# Mutating a minibinder against an isochorismatase family protein

The target was an isochorismatase family protein from unclassified Castellaniella.

Target sequence: MSKSVSGHLQCQDALLSAQSSVLLIVDMQEKLLPAIHDTENLRQRVARLAQAARLLSVPVWATEHWPEKIGATHPELSRHVDHIVAKTHFNACREVAFLQDWPADRPRVLLAGTEAHICVLQTGLGLARAGYQPVLLVDAVGSRRTLDHDTACQRWQQYGLEIATVEMALYEWLETPAHPAFKAVLSLVK

Starting binder: MSEEEKRKERVKTINANKKNLLNFVRKAEEVEEKMKSPEGREKNPEQYELVRQRASIILELLEEYIDELEDKEFYEDLIERLRKILE

Predicted structure:
């Protein structure tokens, strides 16, 4: 009946590679975060993810929506970010400066941040339209309401776009417990 | 990292994404072909703009590192195709 799903997977390497990945942290700003559901656990998980990404040589980018109004990226996160891009569009791809220095040769863009159903979703769709392969980290995105978070994850999948968890991404990047960074990465997340 | 180590890592990353880069160039060529007609241009103007932006960044990247890449003829072909898309 439907051949597209199984044929699609057979034609591509489905696992994440550190060499092909970028971590994009969307709008985890000081004035927004207090309103986000389970914000302390989300912030901590994304901070550990960002630290792990750097240990694995995965570039870490962040966006800030209207930072004059919403504030800067939380300091716990910004210290692990290579590039921060201010924006006023919900879809960060609409900002020319964002894409100009972006590591465009890395097709896998792992999305973390807030709000899952607004800037995260719209930026992910923009990346997909640009030919990237965005991956939504469902346990690294948040919204004010869990209904909006859950609905965004469902819409993402309905568009045929990949989801993962932080642990899935880290283990796929590591590939083997023999990886030089294995113990360091594990200590961050366990 | 030293500047030399950073360049080596960039080269390694480009080479690791050789297949993905080819796939993107093919996609960009398909998008460019669709835009030759008014119907195509009207249907997906945002995709056209976003694909061209990515193409421009990749072109600059490949031109920067071309003399350090292993399969030079392969990447020179991609550069030529990207230039044609962006002309």
């Amino acid at each position: 009946m439907s051949k597209s799903v199984s044929g699609h997977l057979q034609c591509q390497d489905a696992l994440l590679s550190a060499q092909s990945s970028v971590l994009l942290i969307v709008d985890m700003q000081e004035k927004l975060l207090p309103a986000i559901h389970d914000t302390e656990n989300l912030r901590q998980r994304v901070a550990r993810l960002a630290q792990a990404a750097r240990l694995l040589s995965v570039p870490v980018w962040a966006t800030e929506h209207w930072p004059e109004k919403i504030g800067a990226t939380h300091p716990e996160l910004s210290r692990h970010v290579d590039h921060i891009v201010a924006k006023t569009h919900f879809n960060a791809c609409r900002e020319v400066a964002f894409l100009q220095d972006w590591p465009a040769d890395r097709p896998r863009v792992l999305l973390a941040g807030t709000e899952a159903h607004i800037c995260v979703l719209q930026t992910g769709l923009g990346l997909a339209r640009a030919g990237y392969q965005p991956v939504l980290l469902v346990d690294a995105v948040g919204s004010r309401r869990t209904l909006d978070h859950d609905t965004a994850c469902q819409r993402w999948q309905q568009y045929g776009l990949e989801i993962a968890t932080v642990e899935m991404a880290l283990y796929e990047w590591l590939e083997t417990p023999a990886h030089p960074a294995f113990k360091a990465v594990l200590s961050l997340v366990k | 990292m030293s500047e030399e180590e950073k360049r080596k890592e960039r080269v390694k990353t480009i080479n690791a994404n050789k297949k993905n880069l080819l796939n993107f160039v093919r996609k960009a060529e398909e998008v460019e072909e669709k835009m030759k007609s008014p119907e195509g241009r009207e249907k997906n103007p945002e995709q056209y703009e976003l694909v061209r932006q990515r193409a421009s960044i990749i072109l600059e990247l490949l031109e920067e590192y071309i003399d350090e890449l292993e399969d030079k003829e392969f990447y020179e072909d991609l550069i030529e195709r990207l230039r044609k898309i962006l002309e």

All structures and binding effects described here were computed, and none were measured.

## Trial 1

With L21→D, R54→N and I58→V in the binder, computed binding went down sharply, and no reliable complex emerged. L21 had rested against target D105, where aspartate might be repelled. R54 had hydrogen-bonded to the target backbone at A104 and G131, and I58 had touched A104. The three effects could not be separated.

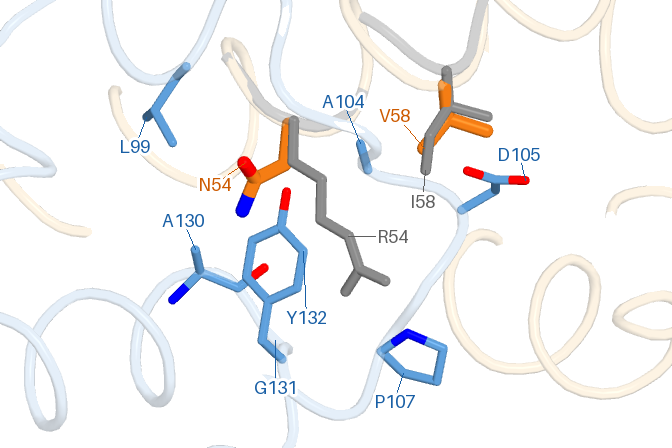
R54→N and I58→V laid onto the earlier complex near target A104, G131 and Y132, with old side chains gray, new ones orange and target residues blue. Throughout, dashed lines are the polar contacts of just the one model drawn; the text counts only contacts that most of the models share.

## Trial 2

I14→N, in binder helix 1, sent computed binding far down. Isoleucine had only grazed target D105; asparagine made no lasting contact, and the binder docked differently. So faint a contact hardly explained the loss, though a hydrophobic residue here may support the helix's placement.

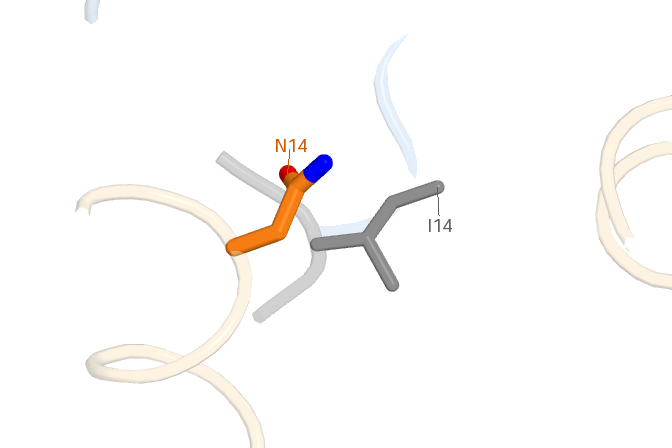
I14→N, with the old binder laid onto the new arrangement and no target residue near enough to draw.

## Trial 3

Computed binding went down with K12→E, L21→I and I58→V. Binder position 12 still brushed target Q19, while positions 21 and 58 still met target D105 and A104, respectively. These unchanged contacts left the decline unexplained.

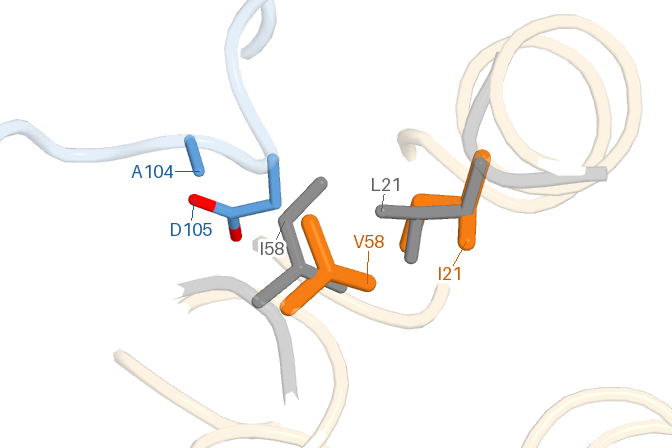
I58→V and L21→I beside target A104 and D105.

## Trial 4

N17→H took computed binding down steeply and left no dependable docking. In helix 1, the asparagine had hydrogen-bonded to target S20 and the backbone of Q19, while lying against D105. A bulkier ring probably could not reproduce that small amide's geometry.

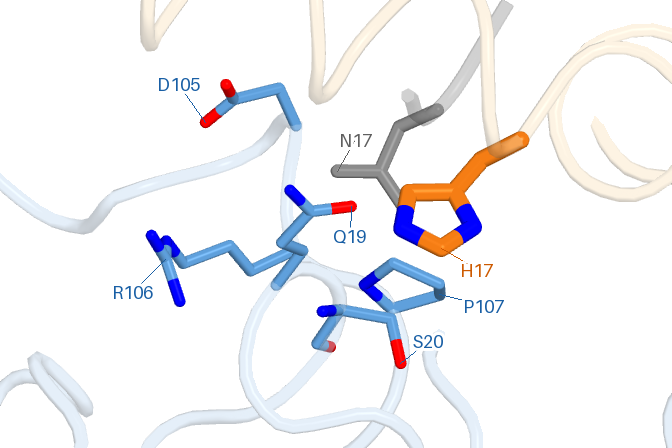
N17→H among target Q19, S20, D105, R106 and P107.

## Trial 5

After K12→L, F24→W and L61→K, computed binding went down heavily. Position 12 stayed marginal, W24 gained a hydrogen bond to the backbone of target A130, and K61 replaced leucine's packing on target D105 with a salt bridge. Binder R10 lost its own bridge to D105, however, and binder N17 and K27 lost packing contacts. The new interactions may have come at the expense of existing ones.

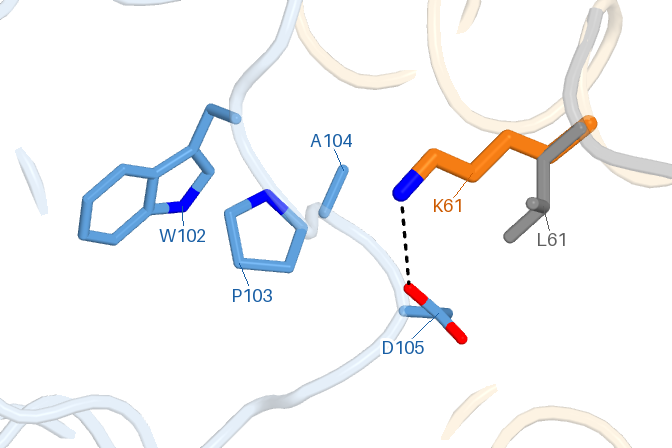
L61→K near target A104 and D105.

## Trial 6

E9→R, K27→R and R54→A brought computed binding far down, with no trustworthy placement. Binder E9 had been peripheral, and K27 had touched target G131. Alanine could not replace R54's backbone hydrogen bonds or its contact with target Y132, making it a plausible but unisolated cause.

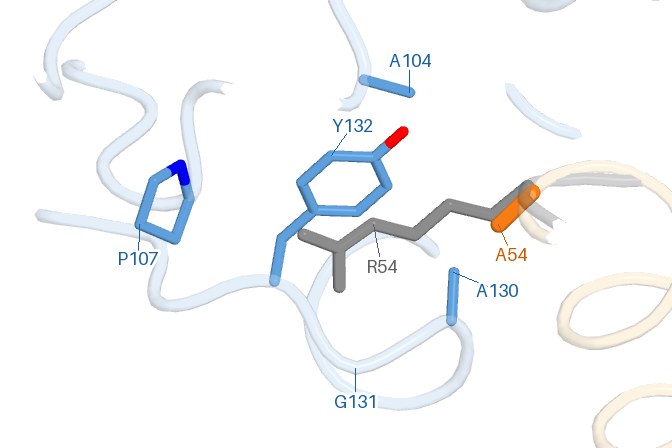
R54→A laid onto the earlier complex near target A104, G131 and Y132.

## Trial 7

Computed binding went down on mutating A16→G in helix 1. Alanine's methyl group had sat against target Q19, which glycine scarcely reached. Binder K12 gained a backbone hydrogen bond to Q19, but that apparently did not offset the lost packing or glycine's tendency to loosen helices.

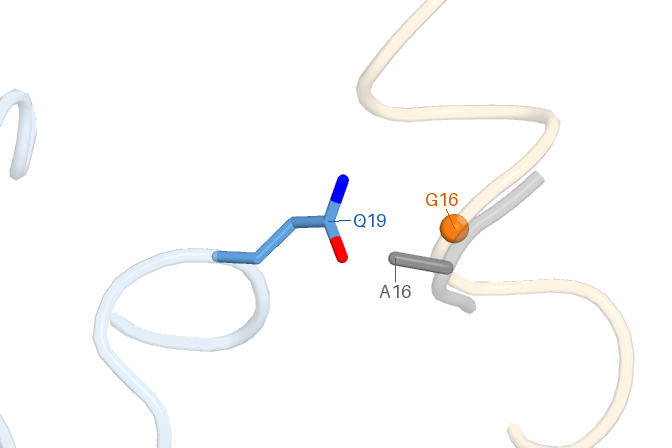
A16→G next to target Q19.

## Trial 8

E9→Q, E46→P and L50→A together drove computed binding down a long way. Position 9 remained marginal. In binder helix 3, proline gave up E46's hydrogen bond to target N91 and salt bridge to R129, merely touching the latter. Alanine kept L50's contact with target A130 but lost C93 and G126. Either loss, or helix strain from proline, could have contributed.

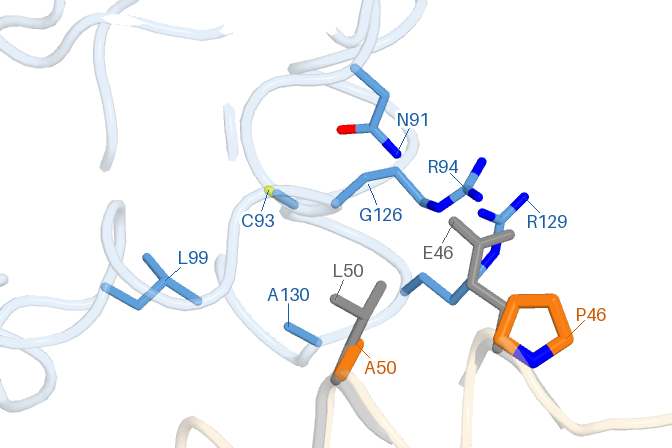
L50→A and E46→P facing target N91, C93, G126, R129 and A130.

## Trial 9

With I57→K in helix 3, computed binding went up, and this became the best design so far. Isoleucine had lain against target L99 and A104; lysine instead reached Q100 and hydrogen-bonded to its backbone, suggesting that a long donor suited this spot. Helix 1 contacts also shifted: binder E9 and T13 engaged target Q19, and N17 met target P107, while N17 and L21 lost packing on D105.

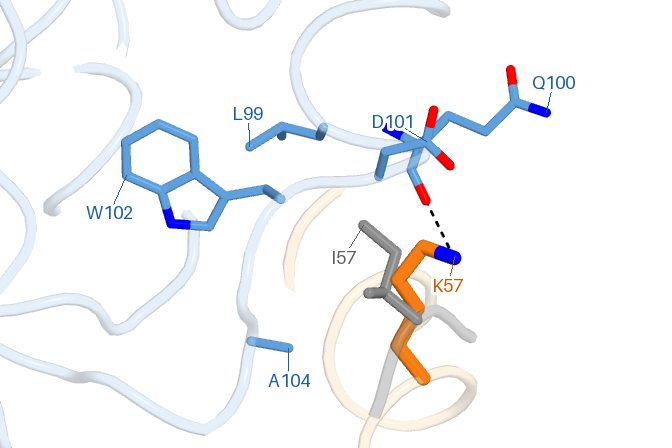
I57→K near target L99, Q100 and A104.

## Trial 10

T13→V, I14→M and R54→Y pulled computed binding down sharply, leaving the complex uncertain. Valine lacked the hydroxyl needed for T13's hydrogen bond to target Q19, and tyrosine was an unlikely substitute for R54's backbone bonding. I14 had been only lightly engaged. No single mutation could be blamed.

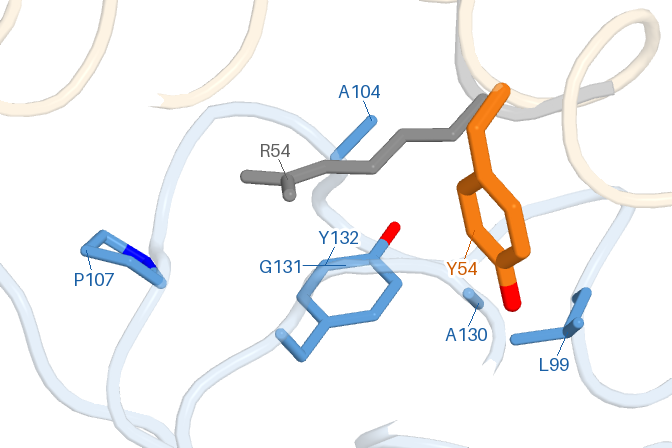
R54→Y laid onto the earlier complex near target A104, G131 and Y132.

## Trial 11

For R54→L alone, computed binding went far down, again without a credible complex. Leucine offered hydrophobic bulk but no side-chain donors for the target backbone at A104 and G131. Arginine's reach and guanidinium group therefore seemed important, consistent with the earlier variants carrying asparagine, alanine or tyrosine.

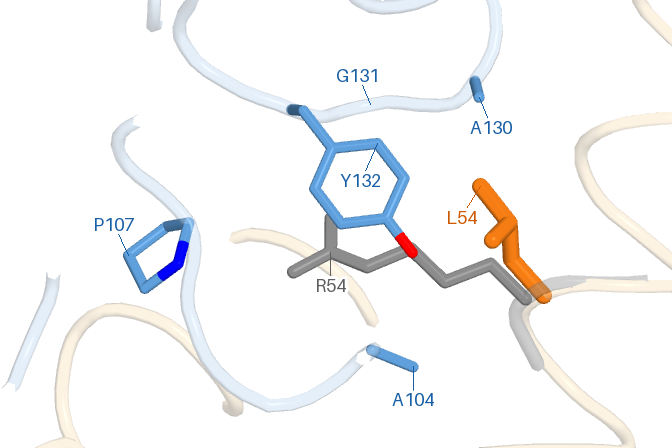
R54→L laid onto the earlier complex near target A104, P107, G131 and Y132.

## Trial 12

Computed binding went up with I14→L, N20→S and Q53→I, and all three joined K57 in the best design so far. L14 and I53 turned glancing contacts into packing against target D105 and L99, respectively, while binder S20 kept the contact with target P107. Binder N17 lost its hydrogen bond to target S20. Closer hydrophobic packing may have helped, but no mutation was tested separately.

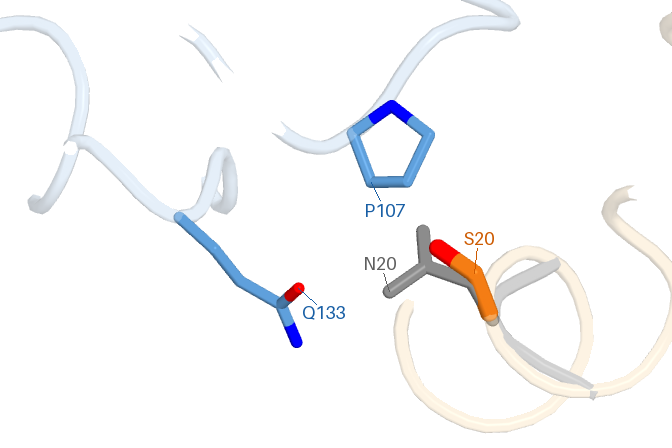
N20→S beside target P107 and Q133.

## Trial 13

Binder S20→V made computed binding go down steeply. Valine still touched target P107, but binder N17 lost its hydrogen bond to the backbone of target Q19, and binder L50 lost contact with target G126. A branched, nonpolar side chain may have unsettled the fit where serine and asparagine had been accommodated.

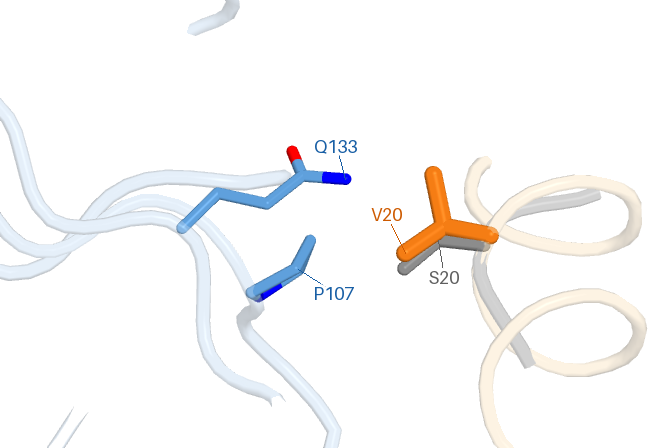
Binder S20→V beside target P107 and Q133.

## Trial 14

K27→F left computed binding about level and was not kept. Lysine had no stable contact in this background, whereas phenylalanine lay against target G131. Binder N17 and Q47 gained hydrogen bonds, and T13 lost packing on target D105. The added contacts brought no clear benefit.

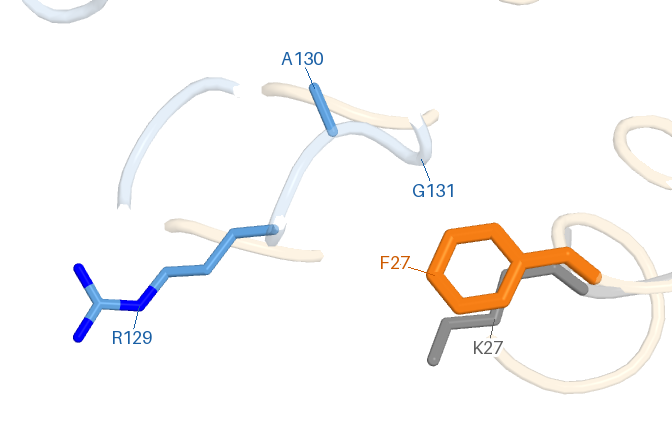
K27→F near target R129, A130 and G131.

## Trial 15

Under R10→H, Q47→W and R54→E, computed binding went down severely, and no convincing docking remained. Histidine was poorly suited to R10's salt bridge with target D105, and tryptophan added bulk where Q47 had met target R129. Glutamate could not donate R54's hydrogen bonds, a likely contributor given the leucine result.

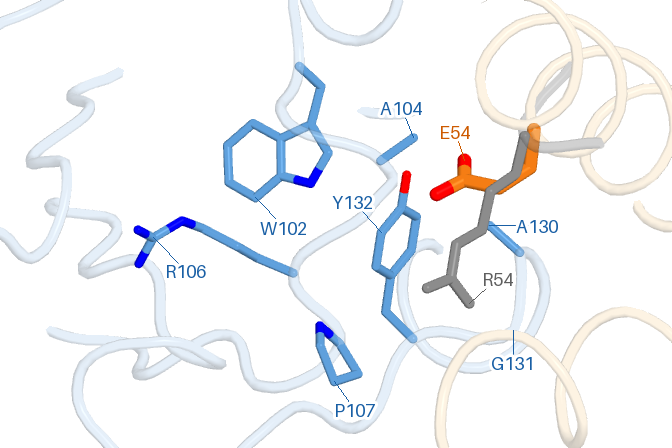
R54→E laid onto the earlier complex near target A104, G131 and Y132.

## Trial 16

Computed binding held roughly steady with R10→K. Lysine preserved the salt bridge to target D105, suggesting that positive charge mattered more here than arginine's shape. The best design so far retained R10.

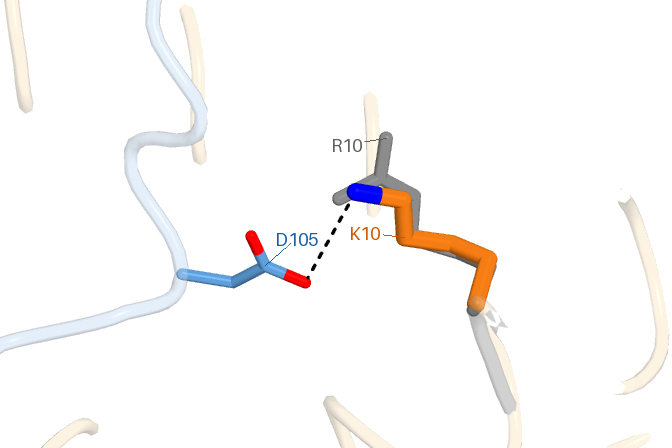
R10→K beside target D105.

## Trial 17

I58→V made little difference to computed binding and was not carried forward. The smaller side chain still rested on target A104. This tolerance suggested that its companion mutations had caused the declines in trials 1 and 3, although the background had since changed.

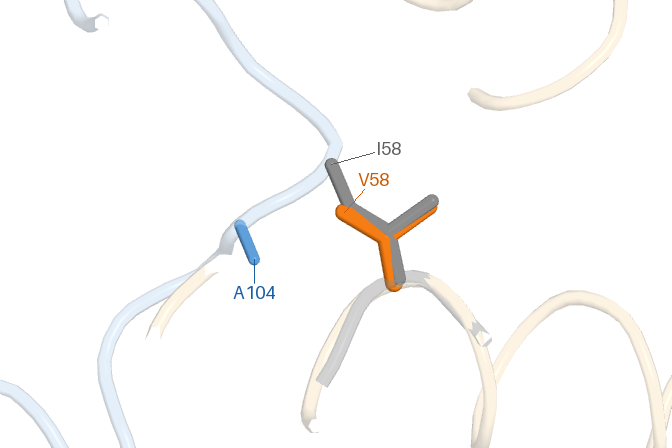
I58→V beside target A104.

## The best design overall

The design from trial 12, carrying I14→L, N20→S, Q53→I and I57→K, finished best. Its computed binding was far above that of the start, and its interface was predicted with confidence.

Final binder: MSEEEKRKERVKTLNANKKSLLNFVRKAEEVEEKMKSPEGREKNPEQYELVRIRASKILELLEEYIDELEDKEFYEDLIERLRKILE

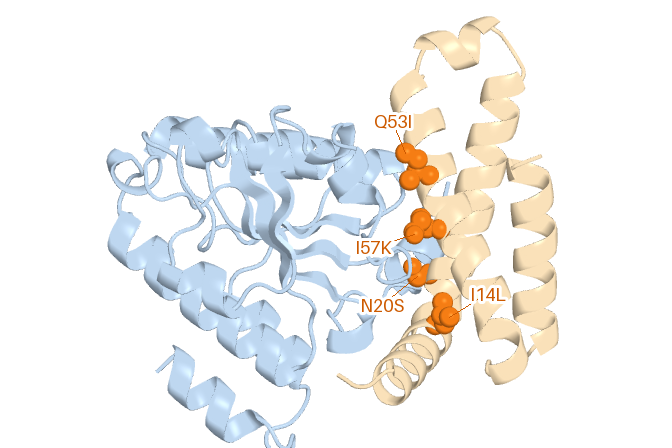
The final complex, with the target pale blue, the binder pale orange and the mutated side chains as orange spheres.

## What the predictions favored

In binder helix 3, the predictions favored long donors aimed at the target backbone: R54 for A104 and G131, and K57 for Q100. Hydrophobic residues surrounded them, with L50 on target C93, G126 and A130, I53 on L99, and isoleucine or valine at 58 on A104. Binder E46 paired with target N91 and R129, although E46, L50 and I53 were never tested individually.

In helix 1, they favored a compact fit around target Q19 and the D105–P107 loop. That meant arginine or lysine at 10, hydrogen bonding from T13 and N17, a hydrophobic residue at 14, alanine at 16 and a small polar residue at 20.

They argued against replacing binder R54, and against asparagine at 14, glycine at 16, histidine at 17 and valine at 20. Extra contacts alone did not ensure better predicted binding, particularly when established ones were lost.